# Fitting a nanobody to the helical face of a STAS domain

The surface covered by this nanobody was a mostly helical face of a STAS domain-containing protein from Cellulomonas. Alanines, a glycine and a serine lay beside larger aliphatic side chains, forming a largely nonpolar patch bordered by loops and charged residues. All structures and binding effects described here were computed rather than measured.

Target sequence: MSAHDETLDDSPGGQLLVDDADPTTLVATGEIDVFVVEGLAEHVGAPRTDTGRRLAAEGVRTVDVSGAEYVDSGFIGLVASLAAAAAPDRVRVRGASGQVSDVLTLTGLDSLVELV

Starting nanobody: EVQLVESGGGLVQTGGSLRLSCTASGSTSNTLVMGWYRQVPGTQYELVAGILILDIIEYEDSVKGRFTISRDNAKNTLYLQMNSLKPEDTGMYYCAGLYRDDPPWSWGQGTQVTVSS

Here is the predicted structure of the unmutated complex.
Amino acid sequence: MSAHDETLDDSPGGQLLVDDADPTTLVATGEIDVFVVEGLAEHVGAPRTDTGRRLAAEGVRTVDVSGAEYVDSGFIGLVASLAAAAAPDRVRVRGASGQVSDVLTLTGLDSLVELV
Amino acid sequence: EVQLVESGGGLVQTGGSLRLSCTASGSTSNTLVMGWYRQVPGTQYELVAGILILDIIEYEDSVKGRFTISRDNAKNTLYLQMNSLKPEDTGMYYCAGLYRDDPPWSWGQGTQVTVSS
């Protein structure tokens, strides 16, 4: 039986976009995996591996993860790349909790960025 | 605190090679990031090559395939091998690092690279 309950319970996955109201802030919601990061790369017009550097050049200095439920190494690599390119300015990560906070600590990203 | 000292810059002809070295001293046991930045006159600093957390290695697009970053942890030394040099590679090259227990960034004094036609 394939026709019953055609409603999807969750959104199409995570989202990662620069905030229209505050273009210095990258906003993460939901589950951030490699496909979500690749979608951001396509939006900014850069290869995935260059996206963090591109965002830093455009002035992004805050990553809001208050709506994020899960992040993987692709997201961590993006933020690390952003932070390295922003130097000597310091990137802020806002709203980390749960799995996201654990991954920031495990990878050392919590020392590279300012947690707010 | 960490001090960084660069060496290996100089004058070289187009197509030549240079190897930059950056030796770190002080509290270096918790290195998170090390990289080479350059300043082209009239512009901001740009990351040329870096070794980031999770051993992510990044290169600026114009140097890919020509430059190689490497690290010797026993000597606390970061290297940048620069091959096939072009006049547009001319600039002041800085070593920079971020250490878990000593934010903010540590920066060297820089080493000049000049590529002549």

Residues are numbered sequentially along each chain, without an antibody numbering scheme. The nanobody met the target through its framework and its three complementarity-determining regions (CDRs). Each variant was built on and compared with the current lead, initially the starting design.

## E58F + R100E + P103D + W105L

In CDR2, Glu58 hydrogen-bonded to target Ser81. In CDR3, Arg100 formed a salt bridge with target Asp110, Pro103 had no stable partner, and Trp105 rested against target Ala87 and Leu112. The change seemed to hurt predicted binding severely and was dropped. No reliable complex emerged. Placing a negative charge near target Asp110 and shrinking the tryptophan were both plausible causes.

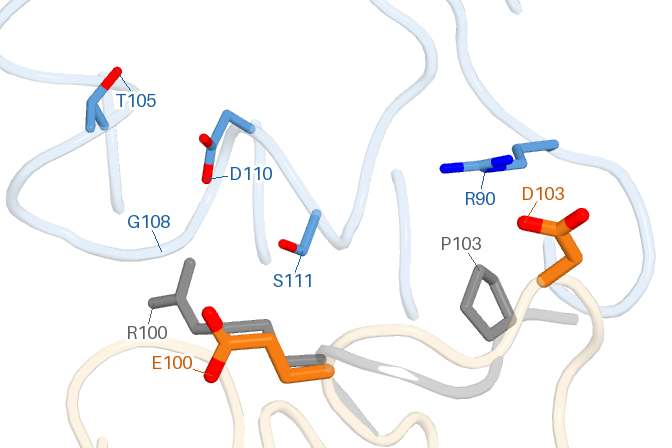
R100E + P103D overlaid near target Arg90, Asp110 and Ser111, with old side chains gray, new ones orange and target residues blue. Each close-up shows one of several predicted models, with close polar atoms joined by dashes; a bond that most other predictions lack is treated as absent in the text.

## E58A + L98M

Glu58 bonded to target Ser81, while Leu98 in CDR3 touched target Leu112. Together, the substitutions raised predicted affinity, and the variant became the current lead. Ala58 made no lasting contact, Met98 kept the nonpolar contact with target Leu112, and binder Ile53 gained one with target Ile76. Either removing the glutamate or introducing the flexible methionine might have eased the fit.

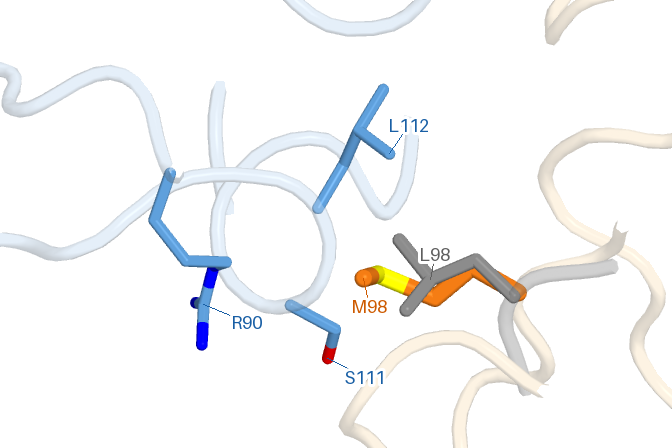
L98M beside target Arg90, Ser111 and Leu112.

## V33F + Y59F

Val33 in CDR1 lay against target Leu112, and Tyr59 in CDR2 grazed target Asp50 and Arg53. This variant was predicted to be a far weaker binder than the current lead and was set aside. It could not be placed confidently on the target. A phenyl ring may have been too large for the valine's space, although loss of the tyrosine hydroxyl could also have mattered.

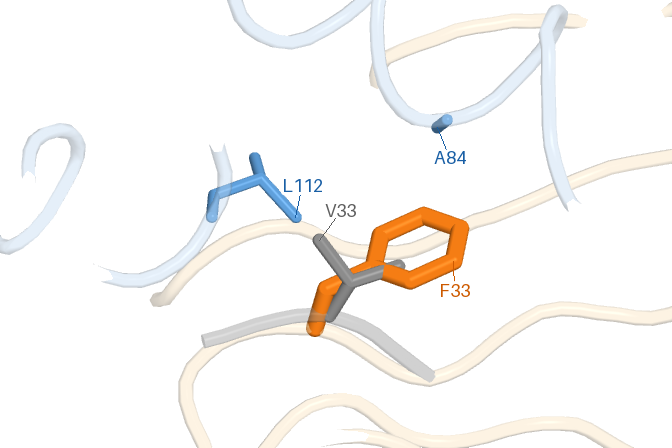
V33F overlaid near target Ala84 and Leu112.

## L52T + I56L + M98W + W105V

In CDR2, Leu52 covered target Ala80, Ser81 and Ala84, and Ile56 met target Gly77. Met98 and Trp105 shared target Leu112, with the tryptophan also reaching target Ala84 and Ala87. The combination greatly weakened predicted affinity and was discarded. No clear binding mode remained, perhaps because so much nonpolar surface had been reshaped at once.

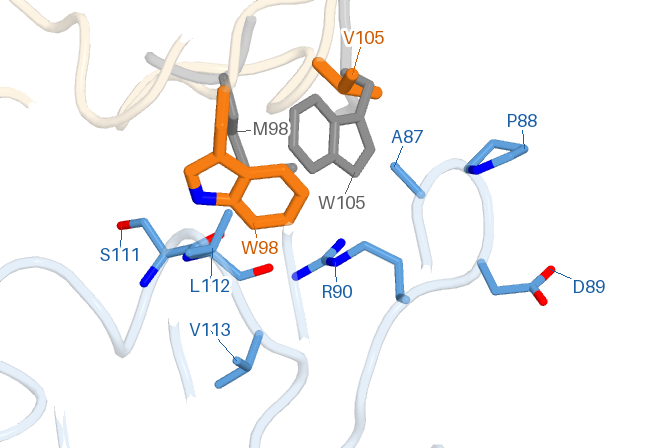
M98W + W105V overlaid near target Ala87, Arg90 and Leu112.

## M98F + D101G

Within CDR3, Met98 touched target Leu112, whereas Asp101 had no consistent contact. The binder with both substitutions was a much weaker predicted hit than the current lead, which stayed in place. Its position on the target was uncertain. A rigid ring and a flexible glycine might have altered the loop's shape in this sequence, but no contacts were available to support that explanation.

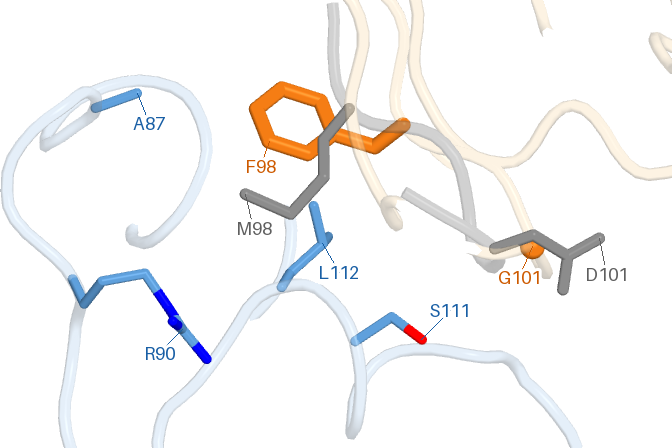
M98F + D101G with target Ala87, Arg90, Ser111 and Leu112.

## W105V

Binder Trp105 spanned target Ala84, Ala87 and Leu112. Incorporating valine was predicted to reduce affinity sharply, so tryptophan stayed. This single substitution was enough to leave the nanobody without a dependable pose. The broad indole ring probably bridged separate parts of the target surface in a way that a short, branched side chain could not.

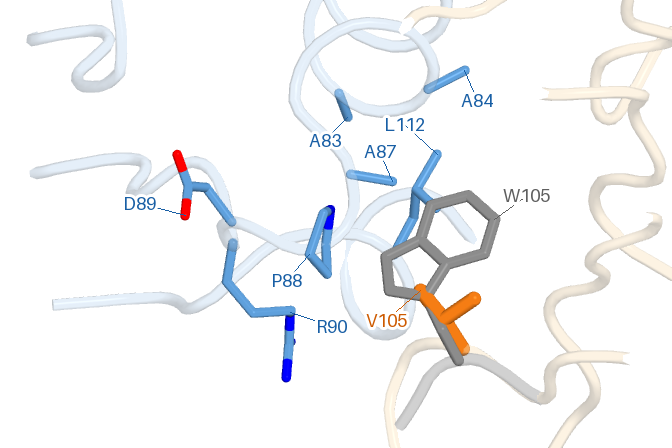
W105V overlaid near target Ala84, Ala87, Pro88 and Leu112.

## L32D + L52P + I53V + Y59E

Leu32 in CDR1 contacted target Gly108, Ser111 and Leu112. Leu52 covered target Ala80, Ser81 and Ala84, Ile53 met target Ile76, Ala80 and Leu109, and Tyr59 brushed target Asp50 and Arg53. The change appeared to hurt modelled binding badly and was rejected. No convincing complex formed. Burying an aspartate is costly and proline restricts the backbone, so either could have contributed.

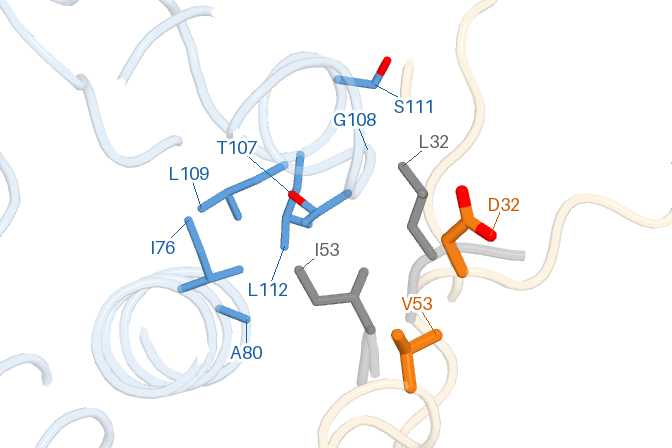
L32D + I53V overlaid near target Ile76, Leu109, Ser111 and Leu112.

## L32Y + I53L + I56H + Y59W

Leu32 lay against target Gly108, Ser111 and Leu112, Ile53 against target Ile76, Ala80 and Leu109, and Ile56 against target Gly77. Tyr59 only skimmed the charged border. The variant was a weaker predicted binder than the current lead and was not kept.

Leu53 added target Leu112, His56 retained target Gly77, and Trp59 met target Thr49 through packing and a backbone hydrogen bond. Binder Asp61 also touched target Pro47 and Asp50. However, Tyr32 had no stable contact, and binder Arg100 lost its salt bridge. These losses apparently outweighed the additions.

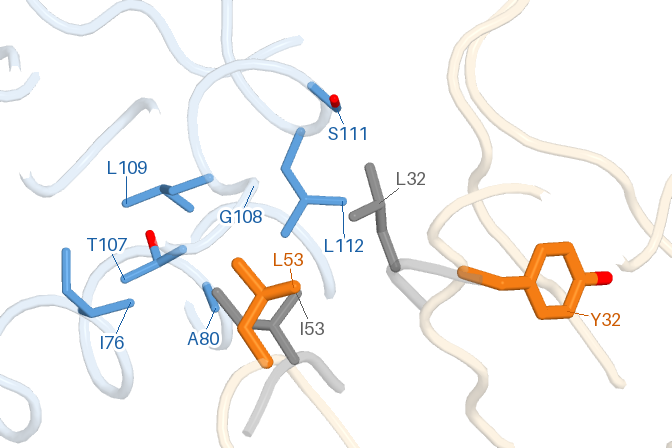
L32Y + I53L beside target Ile76, Ala80, Leu109 and Leu112.

## Y59W + R100I

Tyr59 lightly touched target Asp50 and Arg53, while Arg100 paired with target Asp110 and hydrogen-bonded to the backbone of target Thr105. The variant was computed to bind far more weakly than the current lead and was dropped. It had no well-defined pose. Because the preceding variant had docked with Trp59, suspicion fell mainly on isoleucine, which could supply neither of the arginine's polar interactions.

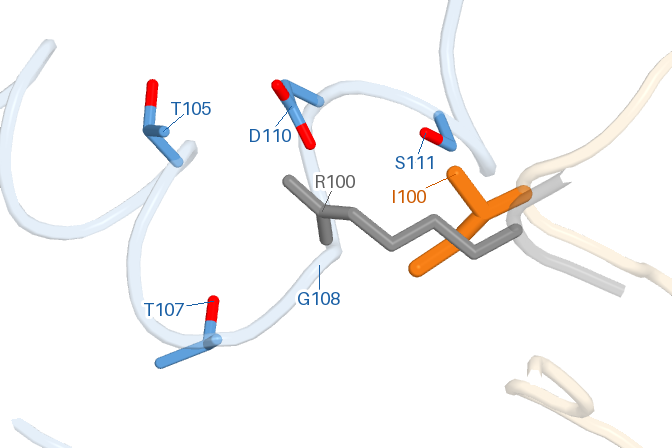
R100I overlaid near target Thr105 and Asp110.

## A58D

Ala58 in CDR2 had no persistent contact with the target. Aspartate improved predicted affinity and was carried forward. Asp58 formed a salt bridge with target Arg53 and a hydrogen bond with target Ser81, and framework Leu47 gained a backbone hydrogen bond to the same arginine. The short acidic side chain seemed well placed to reach both partners, whereas the original, longer glutamate had engaged only the serine.

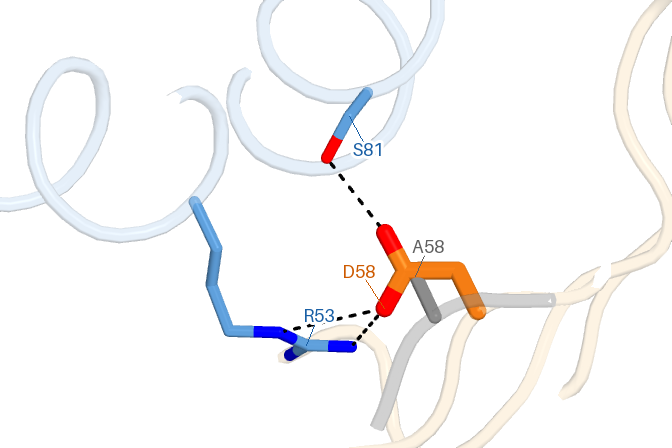
A58D with target Arg53 and Ser81.

## I53F + R100Y

Binder Ile53 sat among target Ile76, Ala80 and Leu109, and Arg100 paired with target Asp110. With two aromatic replacements, the binder was a far weaker predicted hit than the current lead and was abandoned. No trustworthy arrangement was found. Crowding by phenylalanine, loss of the positive charge, or both could have been responsible.

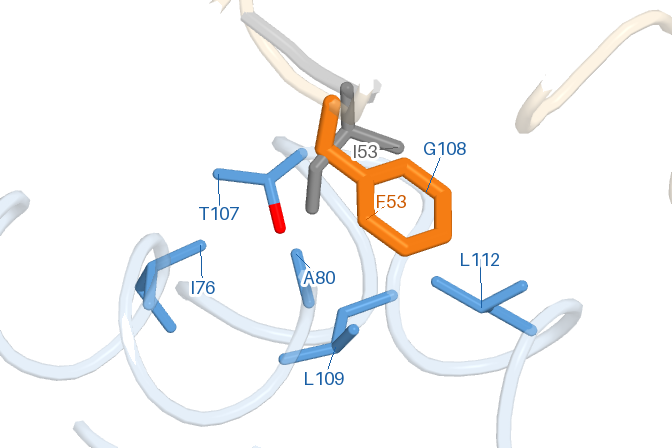
I53F overlaid near target Ile76, Ala80 and Leu109.

## D58E + M98L + Y99F + R100L

Asp58 engaged target Arg53 and Ser81, Met98 touched target Leu112, and Arg100 bridged to target Asp110. Tyr99 in CDR3 had no regular partner. Incorporating these substitutions was expected to reduce affinity greatly, and none was retained. The complex was poorly defined. Since Glu58 and Leu98 had both allowed docking in the starting design, removal of the arginine was a likely contributor.

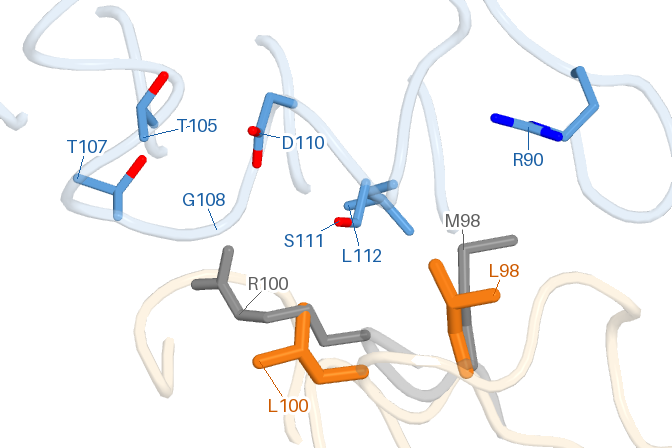
M98L + R100L overlaid near target Arg90, Asp110 and Leu112.

## D102S + P104E

Neither Asp102 nor Pro104 in CDR3 made sustained contact with the target. The change seemed to help predicted binding, and this variant became the current lead. The new side chains also lacked steady contacts, but Pro103 between them gained a backbone hydrogen bond to target Arg90. The benefit may therefore have been indirect, arising from a shift in the loop's shape.

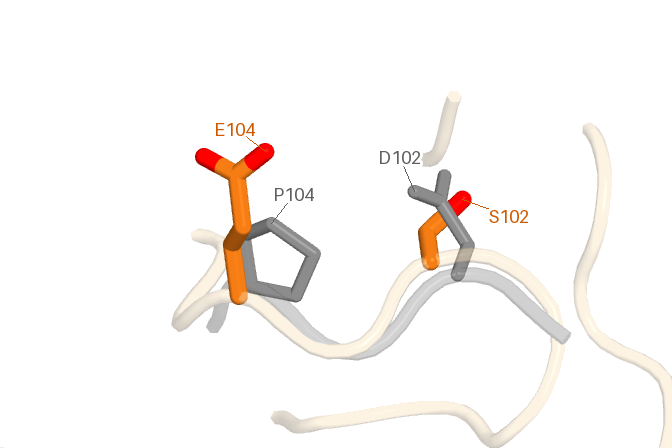
D102S + P104E, with no target residue close enough to be drawn.

## D58L + W105V

Asp58 linked target Arg53 and Ser81. Trp105 now lay across target Ala84, Ala87 and Pro88 and hydrogen-bonded to the backbone of target Asp89. Replacing both lowered predicted affinity steeply, and the current lead stood. No reliable pose remained, as had happened with W105V alone, so the result revealed little about the leucine.

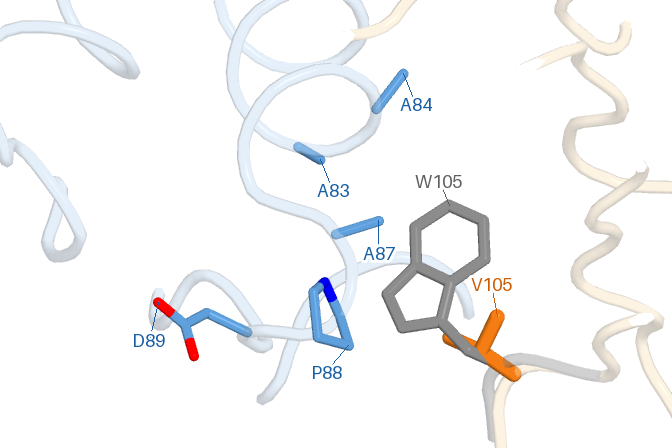
W105V overlaid near target Ala84, Ala87, Pro88 and Asp89.

## D58L

Here only Asp58, the partner of target Arg53 and Ser81, was replaced. The variant was a weaker predicted binder than the current lead, so aspartate remained. Leu58 rested against target Ser81 but could form neither polar interaction. In the framework, Leu47 lost its contacts with target Arg53, and Lys64 lost a salt bridge with target Asp50. The aspartate thus appeared to support a wider polar network.

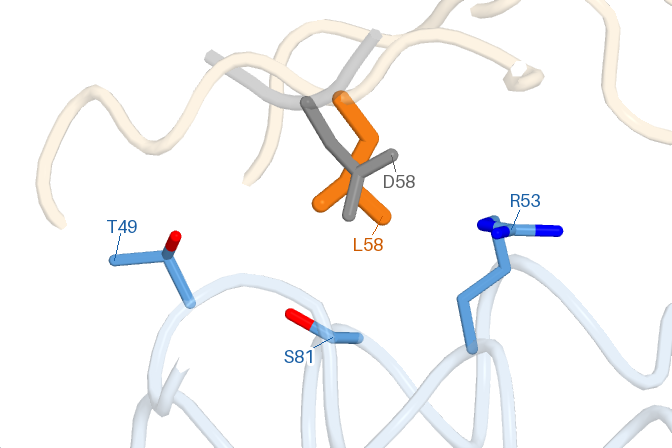
D58L beside target Thr49, Arg53 and Ser81.

## L52T + I53T + L54V + D58S

Along CDR2, Leu52 covered target Ala80, Ser81 and Ala84, Ile53 met target Ala80 and Leu109, and Leu54 touched target Ile76 and Thr107. Asp58 held target Arg53 and Ser81. The set weakened computed affinity substantially and was rejected.

Thr52 kept only target Ala80, Thr53 scarcely reached the surface, and Val54 preserved the leucine's contacts. Ser58 bonded to target Ser81, but both it and binder Leu47 lost target Arg53. New contacts from binder Val33 to target Ala84 and from binder Asp61 to target Arg53 evidently did not compensate for the thinner packing and missing aspartate.

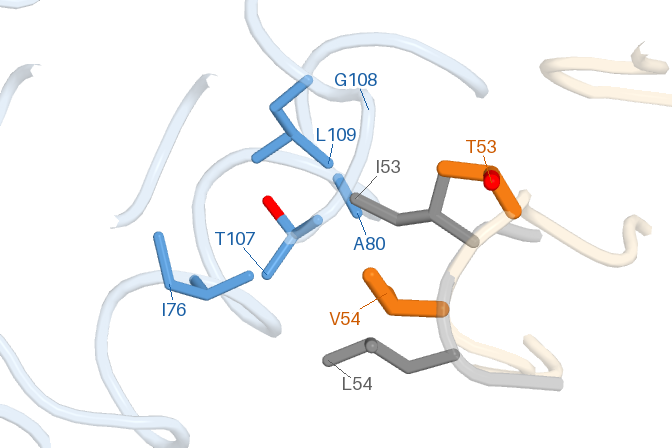
I53T + L54V with target Ile76, Ala80, Thr107 and Leu109.

## M34I + M98F + D101G + P103S

Met34 in CDR1 and Asp101 had no stable target contacts. Met98 touched target Arg90 and Leu112, and the Pro103 backbone bonded to that arginine. The resulting binder was a stronger predicted hit and became the current lead. Phe98 and Ser103 preserved their predecessors' contacts, Ile34 made none, and Gly101 gained a backbone hydrogen bond to target Ser111.

M98F + D101G had fared very poorly earlier, so the pair's effect depended on the surrounding sequence. Replacing both CDR3 prolines may have let the loop accommodate it, although Ile34, Asp58 and Ser102 also distinguished the two variants.

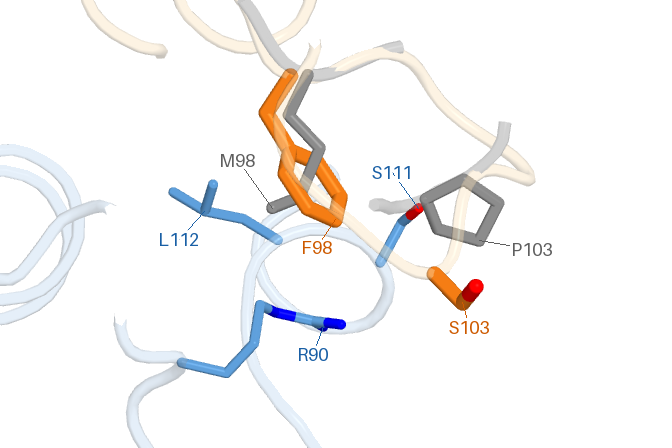
M98F + P103S beside target Arg90, Ser111 and Leu112.

## V33I + D58Q + R100Q + W105I

Val33 touched target Leu112, Asp58 held target Arg53 and Ser81, and Arg100 paired with target Asp110. Trp105 covered target Ala84, Ala87, Pro88 and Leu112. Incorporating the set was predicted to reduce affinity drastically, and it was discarded.

The nanobody adopted a different pose, with Ile33 on target Thr107, Ile105 on target Leu106, Gln100 grazing target Arg48 and Gln58 unengaged. Losing both salt bridges and the indole probably removed the anchors of the earlier orientation.

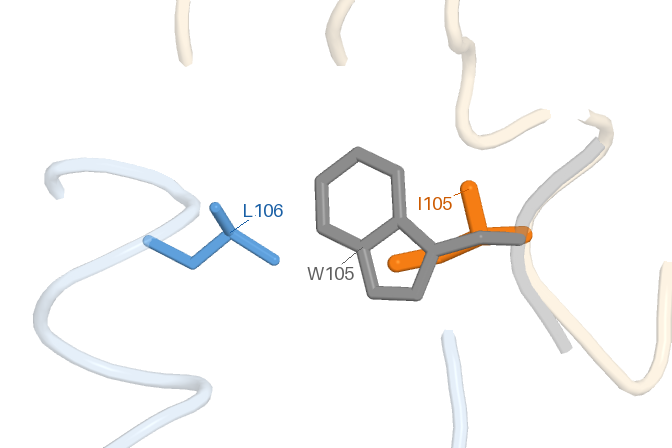
W105I near target Leu106, with the previous binder superimposed on the variant.

## Y59S + W105G

Tyr59 made glancing contact with target Asp50 and Arg53, while Trp105 still covered target Ala84, Ala87, Pro88 and Leu112. The change seemed to hurt predicted binding greatly, leaving the current lead in place. No credible complex was obtained. Removal of the indole was the likelier cause, given the effect of W105V alone.

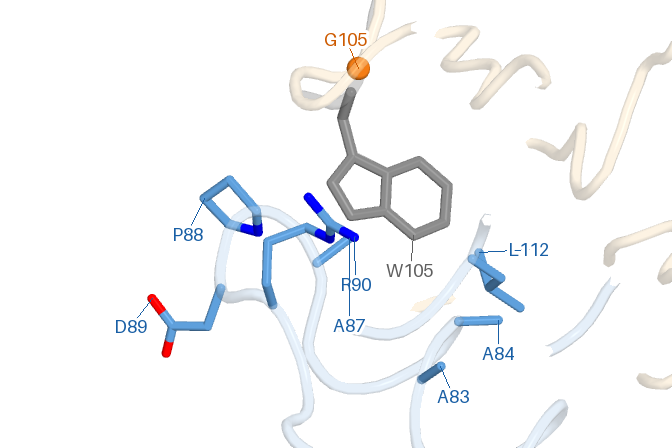
W105G overlaid near target Ala84, Ala87, Pro88 and Leu112.

## M34I + E58D + L98F + D101G + D102S + P103S + P104E

The best design carried these substitutions relative to the start. It was predicted to bind far better than the starting nanobody, and its interface was modelled with confidence.

Final nanobody: EVQLVESGGGLVQTGGSLRLSCTASGSTSNTLVIGWYRQVPGTQYELVAGILILDIIDYEDSVKGRFTISRDNAKNTLYLQMNSLKPEDTGMYYCAGFYRGSSEWSWGQGTQVTVSS

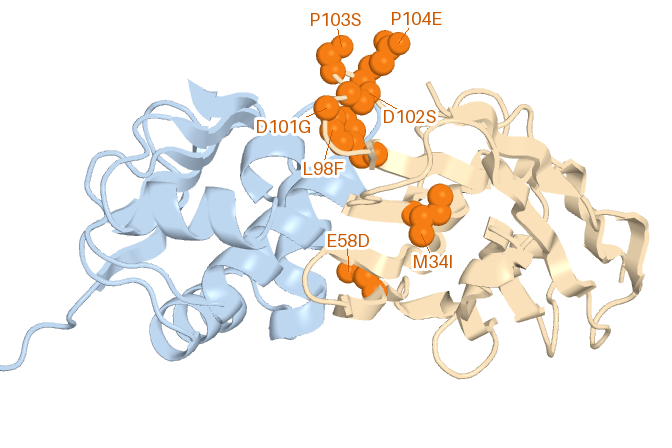
The final complex, with the target pale blue, the binder pale orange and side chains that differ from the start as orange spheres.

## What this target asked of a binder

The predictions favored a nonpolar center. Binder Trp105 supplied a broad ring over target Ala84, Ala87, Pro88 and Leu112, and every variant that shrank it fared far worse. Aliphatic side chains at binder positions 52, 53, 54 and 56 covered the surface around target Gly77 and Ala80, while Leu32 and Val33 met target Leu112. Evidence for these aliphatic positions came only from combined substitutions. Binder position 98 accepted leucine, methionine or, in a suitable background, phenylalanine.

At the border, the predictions favored complementary charges: Asp58 facing target Arg53 and Ser81, supported by framework Leu47 and Lys64, and Arg100 facing target Asp110. Every variant lacking Arg100 did poorly, though it was never replaced alone. Binder positions 101 to 104 offered room for adjustment, with small residues at 101 and 103 making backbone hydrogen bonds to target Ser111 and Arg90.

The predictions argued against shrinking Trp105, replacing Asp58 with a nonpolar residue or removing the charge of Arg100. More tentatively, they disfavored aromatic or polar replacements among the binder's aliphatic contacts.